# A nanobody against a carboxypeptidase regulatory-like domain

A methionine in one of the target's loops meets a pair of binder leucines, marking a site built from strands, loops and a little helix. The target is a carboxypeptidase regulatory-like domain-containing protein from Pirellulaceae, possibly just one domain of it, and the binder is a nanobody. All structures and effects here come from a prediction model, not measurement, and real binding may differ.

Target: MGTIFSRTAALAAVIGCLGLMGCQGEPTLPTEYVEGVVTLDGSPVEGASVTFVPVDMTTGISAVGTTDANGVYKLTATQGVDDKMPAPEAGAMPGDYVVTIRKVEAADYVSREEAEAQGIKPTEYAPGQEPKPKYIVPKKYLNPSSTDLKVTVKEGKNDIPFDLKSK

Starting nanobody: EVQLVESGGGVVQPGGSLRLSCAASGSISDFPIMAWYRQAPGKQRELVALILDGGWTNSADSVKGRFTISRVNAKDTVYLQMNSLRPEDTALYYCYMVRFSRGRLYNYWGQGTLVTVSS

Predicted structure:
Amino acid sequence: MGTIFSRTAALAAVIGCLGLMGCQGEPTLPTEYVEGVVTLDGSPVEGASVTFVPVDMTTGISAVGTTDANGVYKLTATQGVDDKMPAPEAGAMPGDYVVTIRKVEAADYVSREEAEAQGIKPTEYAPGQEPKPKYIVPKKYLNPSSTDLKVTVKEGKNDIPFDLKSK
Amino acid sequence: EVQLVESGGGVVQPGGSLRLSCAASGSISDFPIMAWYRQAPGKQRELVALILDGGWTNSADSVKGRFTISRVNAKDTVYLQMNSLRPEDTALYYCYMVRFSRGRLYNYWGQGTLVTVSS
């Protein structure tokens, strides 16, 4: 009365599918949709670069996006199958990530050479008095070693906001 | 259209060093991610080293401490310094870059440069 049929079919299918999903010649990675809103002190940040850096570099793929006028980013994985780019906004692989967010404006400073090329009077500063770049998003969010932003991309749709603080 | 050209591959004995170069046909200052990948015969392509536009670098555990990625924006070039080479480092090495242009994300691969580590 016992059937062996049920145990082998279910187990083999699960193990085989996991081990062979990439080997079945699928044209795309199994990414999951990721979007979110970036705010700084409650205000949307337009034009910021958002990078998801995988915690496990051996199996992970980075994903990137740029925030729009409403501060919304949508991720695209930086690599697909067989050197093809993933579809735009197809998301990121499930897993753990450290997140960097970057928006920098150049200092309002014109060097002597640049001013002469433009035909305007140069702005001169004493050494060490030159204006510095303006970090619209604080520097601590620029690099994986300094950012405190850590997230997990899960199966299914991901809505991952970042509420950044200027201090 | 950006093109990537690798150079610096070759045959080297175990313990030797090589420096790979990847020259881009345009400015690399607006590329958020640049990397080196490698593919050994019969294996999947794997990440070797990564550099972000903020200057942060990381490398795979198998090469950590031996390989260093760097970029020189003035030359539009990315480098991979490979020290203490081992036979298992034998592979085709690819330069890889990601760029934003007009709100869209593009990626670029070089054709690869062969590194052979053998006695």

Numbering runs sequentially along each chain, without an antibody scheme. The methionine is target M57, and the leucines are binder L47 and L50. Nearby framework residues also reach the target: binder Y37 hydrogen-bonds to target Q79, and binder R45 forms a salt bridge with target D83. Each design is compared with the parent, the best design up to that point.

## Side chains of CDR2 and CDR3

D53E lengthens an acidic CDR2 residue that only grazes target R102. The change is predicted to be neutral, and the parent stays. Glutamate reaches far enough to lie against R102 and form a salt bridge, but binder W109 loses its contact with target Q79, which may offset the gain.

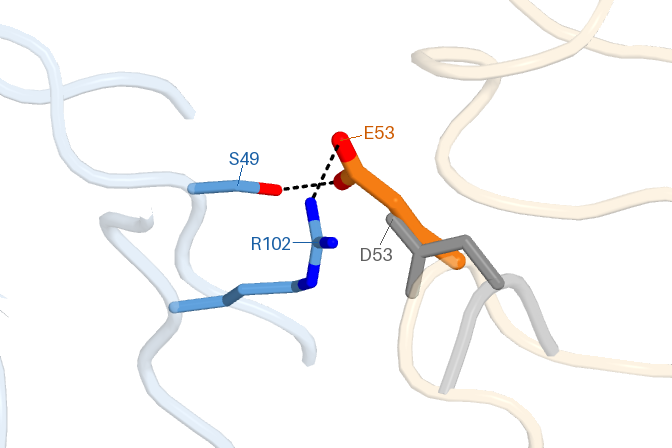
D53E beside target S49 and R102, with the old side chain gray, the new one orange and target residues blue. Each close-up shows one of several predicted models, with close polar atoms joined by dashes; some don't hold up in repeat predictions, and the text doesn't count them.

Y106V replaces a CDR3 tyrosine that has no lasting contact with the target. Predicted binding is greatly improved, and this design becomes the parent. Valine makes no lasting contact either, so contacts do not explain the result. A smaller, β-branched residue may help the loop adopt its binding shape.

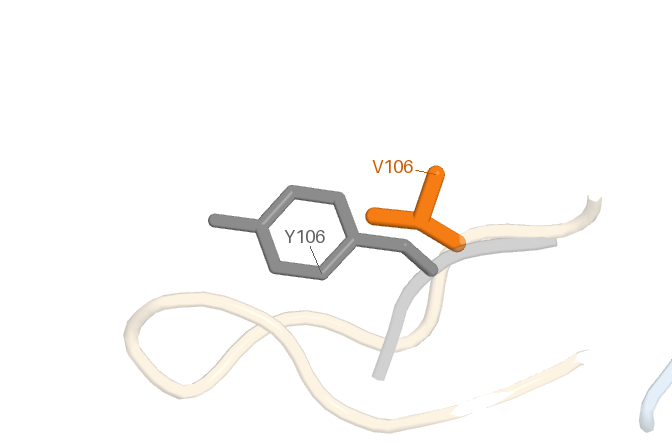
Y106V, with no target residue close enough to be drawn.

G54V adds a side chain to a CDR2 glycine that brushes target R102, L142 and N143. The design is predicted to bind more weakly. Valine does lean on L142, and binder W56 gains a hydrogen bond to target S145, but the branched side chain may crowd this spot or strain the backbone.

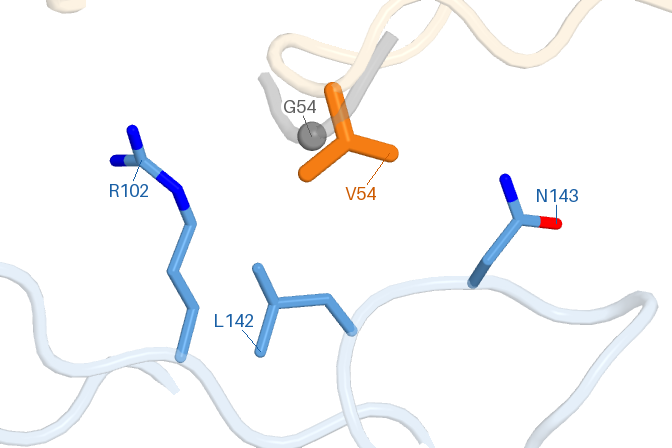
G54V with target R102, L142 and N143.

## CDR3 against target T78 and V64

Binder V98 rests against target T78, and V98S makes it small and polar. The predicted effect is strongly negative. The model no longer places the nanobody reliably, suggesting that the valine's nonpolar contact with the threonine helps seat CDR3.

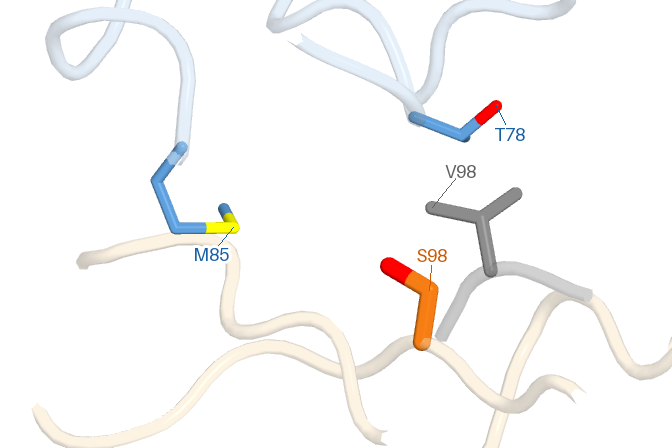
V98S with target T78 and M85.

V98A shortens the same T78-facing valine while keeping it nonpolar. Predicted affinity again decreases sharply, and the binding arrangement is uncertain. Serine's hydroxyl is therefore unlikely to be the whole problem: both replacements lack the bulk that probably fills the space beside T78.

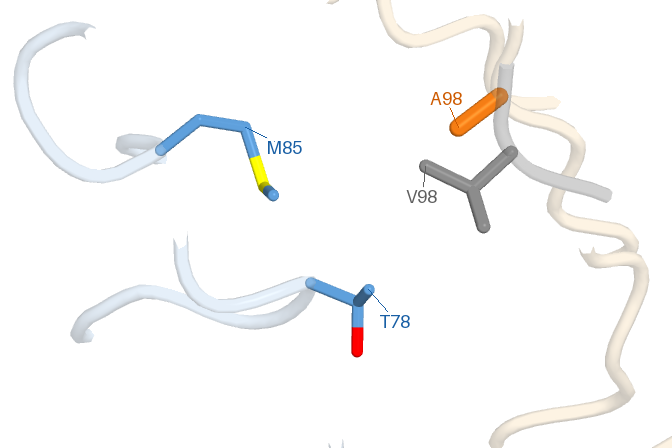
V98A with target T78 and M85.

F100G removes the CDR3 ring that lies over target V64 and G65. This is predicted to be highly deleterious, and no dependable complex emerges. A glycine in a strand leaves a flat patch that suits an aromatic ring, so the change probably uncovers that patch while also loosening the binder's loop.

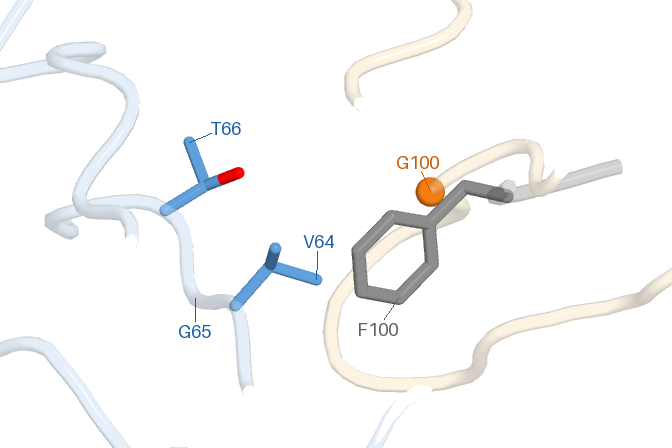
F100G with target V64, G65 and T66.

## Around the target's strands and M57

In CDR1, P32S replaces a proline that only skims target S49 and T51. Predicted binding is greatly reduced. Serine keeps no stable contact with the target, though there was little to lose. Proline restricts the backbone, so its main role may be to hold CDR1 in shape.

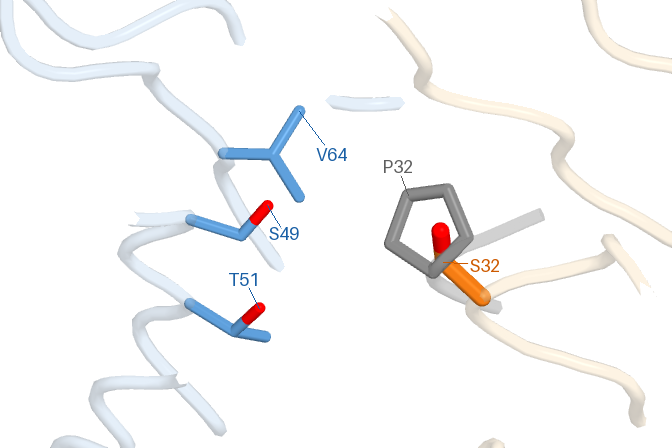
P32S with target S49, T51 and V64.

N58V puts a nonpolar side chain in place of a CDR2 asparagine that touches target M57. Predicted affinity decreases. Valine keeps that contact and adds target P144, while binder W56 gains target L142. The contacts do not account for the loss, a reminder that more of them need not mean a better fit.

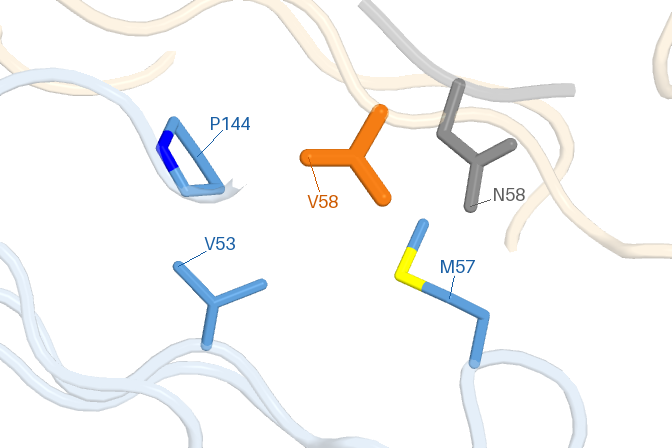
N58V with target V53, M57 and P144.

F100V swaps the ring over target V64 and G65 for a short, branched side chain. The design is predicted to bind far more weakly, with no trustworthy placement on the target. Hydrophobicity alone seems insufficient, as valine has neither the reach nor the flat face of phenylalanine.

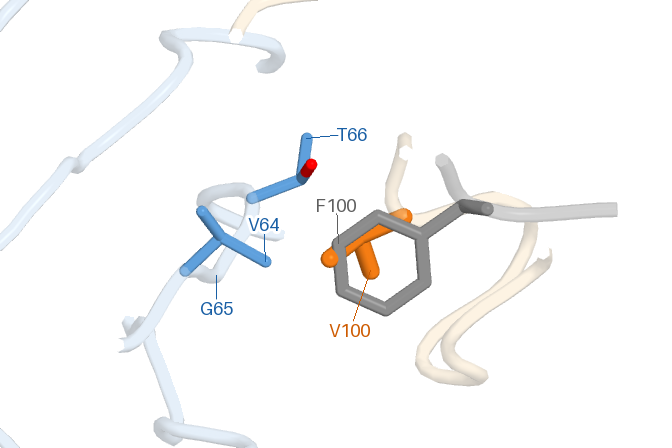
F100V with target V64, G65 and T66.

G54A adds only a methyl group to the glycine near target R102, L142 and N143. Predicted binding is essentially unchanged, so the parent keeps glycine. Alanine touches L142, and binder I33 gains contact with target T51. Taken with the valine result, this suggests room for a methyl group but little more.

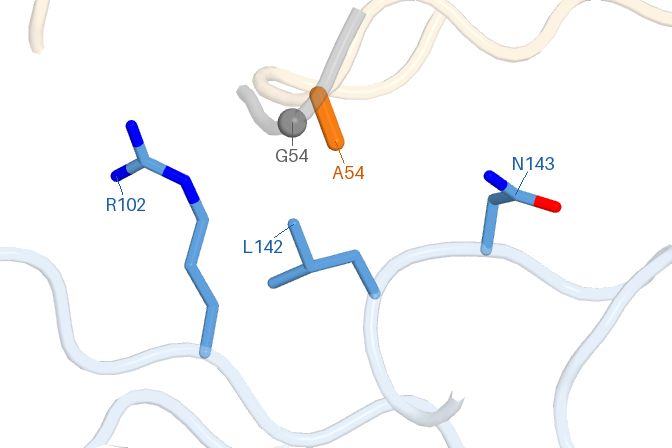
G54A with target R102, L142 and N143.

## The neighborhoods of target M85 and R102

L105G deletes a CDR3 side chain nestled among target V64, T76, T78 and M85. The change is predicted to be severely deleterious. The model cannot settle on a binding position, plausibly because leucine links a target strand and loop through one nonpolar cluster that glycine leaves empty.

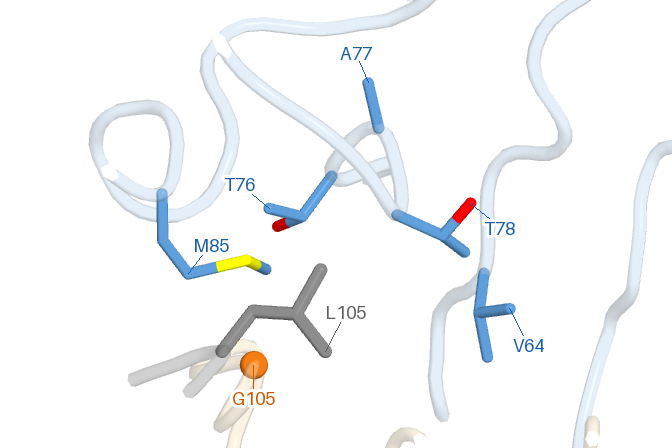
L105G with target V64, T76, A77, T78 and M85.

D53E is now made in the parent carrying Y106V, where the aspartate lies against target R102 without a salt bridge. Here it is predicted to be beneficial, and the design becomes the parent. Glutamate forms the salt bridge, while binder I33 gains target T51 and binder L52 gains target V53. The longer side chain probably pairs the charges better, this time with no contact lost elsewhere. A change's value can depend on its background.

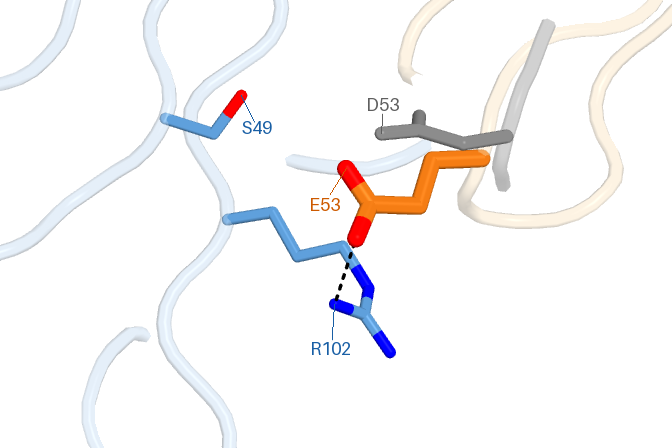
D53E in the Y106V background, with target S49 and R102.

N107G removes a CDR3 asparagine that hydrogen-bonds to the backbone of target T78 and contacts target M85. Predicted affinity increases, and the change is carried forward. Glycine loses the hydrogen bond and only brushes M85, so contacts offer no explanation. Glycine may relieve strain in the loop, or the bond may not have repaid the cost of stripping water from the amide.

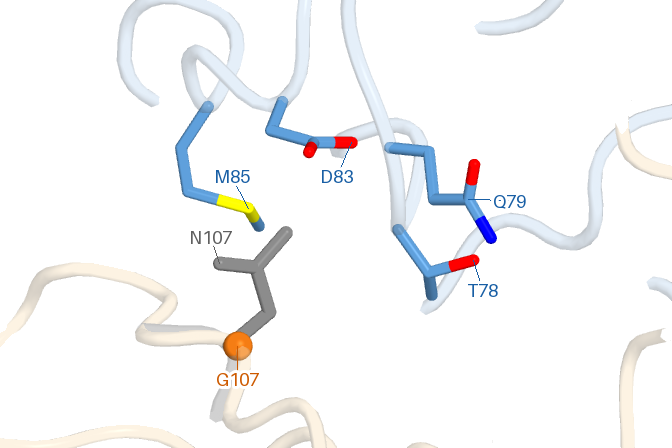
N107G with target T78, Q79, D83 and M85.

## Aromatic side chains across the interface

F100L substitutes a large aliphatic residue for the ring, which in this parent contacts target V64. The predicted effect is strongly negative. Leucine makes only glancing contact with target G65 and T66. Binder I33 shifts from target T51 to T78, and binder L52 trades target T51 and T100 for P144. With glycine and valine also faring poorly, the ring's size and flatness appear to help position the whole binder.

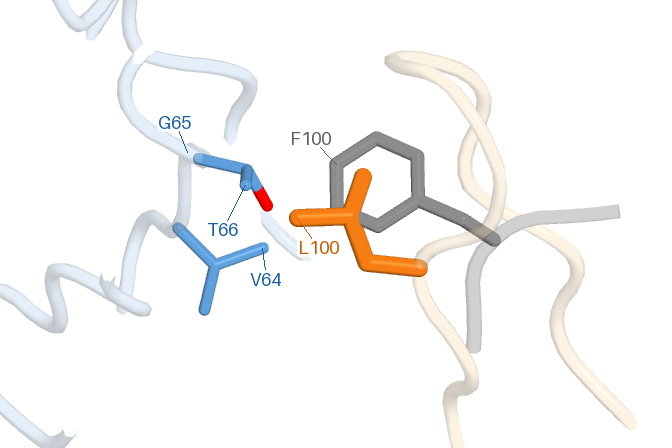
F100L with target V64, G65 and T66.

W56F shrinks a CDR2 tryptophan that spans target V53, V98, N143 and P144. Predicted binding is reduced. Phenylalanine keeps N143 and P144 and adds L142, but loses both valines. Binder L52 also moves from target T51 and V53 to P144, while binder E46 meets target T58. The larger indole seems needed to bridge the target's strands and its helical segment.

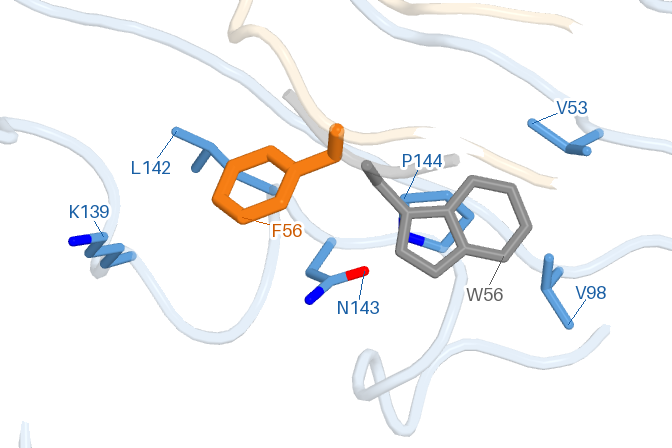
W56F with target V53, V98, K139, L142, N143 and P144.

Y96V replaces a CDR3 tyrosine that hydrogen-bonds to the backbone of target T78 and lies against target Q79. The design is predicted to bind much more weakly, and its position on the target becomes uncertain. Valine lacks both the hydroxyl and the ring, so either loss, or both, could be responsible.

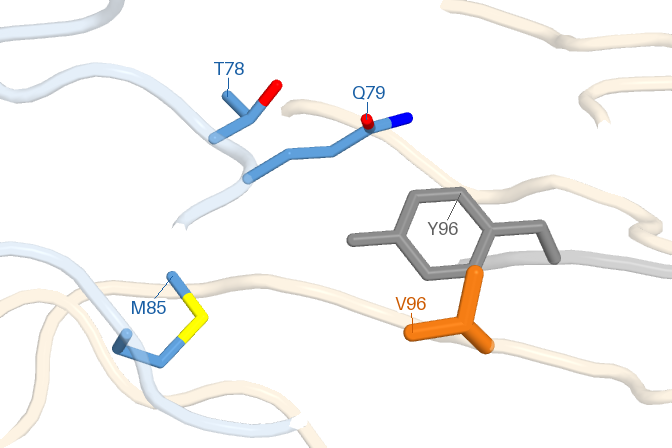
Y96V with target T78, Q79 and M85.

## What the target asks of a binder

The best design combines Y106V, D53E and N107G. It has a confidently modelled interface and is predicted to bind far more tightly than the starting nanobody.

Best design: EVQLVESGGGVVQPGGSLRLSCAASGSISDFPIMAWYRQAPGKQRELVALILEGGWTNSADSVKGRFTISRVNAKDTVYLQMNSLRPEDTALYYCYMVRFSRGRLVGYWGQGTLVTVSS

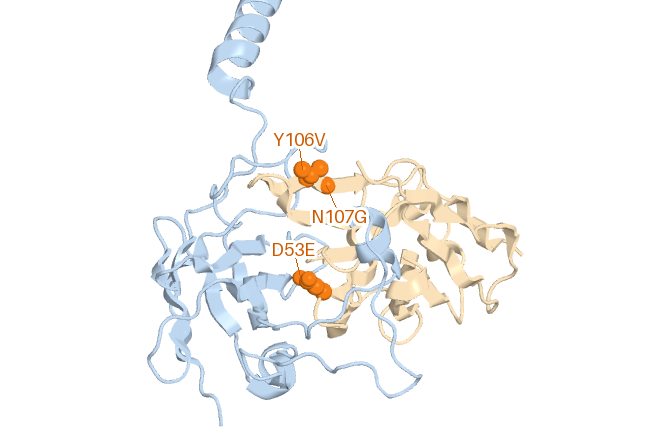
The whole complex, with the target pale blue, the binder pale orange and side chains that differ from the start as orange spheres.

The predictions favor a CDR3 that fits closely against target V64 and the loop from T76 to M85. On the binder, that means tyrosine at 96 for the T78 backbone, valine's bulk at 98, phenylalanine at 100 and leucine at 105. They also favor valine over tyrosine at 106 and glycine over asparagine at 107, perhaps for the sake of loop shape.

In the binder's CDR2, the preferred residues are glutamate at 53 for target R102, glycine or alanine at 54, tryptophan at 56 and asparagine over valine at 58. CDR1 does better with proline than serine at 32. The contacts to target M57, Q79 and D83 from binder L47, L50, Y37, R45 and W109 persist, although those binder positions are untested.

The predictions argue against shrinking the side chains at binder positions 96, 98, 100, 105 and 56, adding branched bulk at 54, or judging a change solely by the contacts it gains.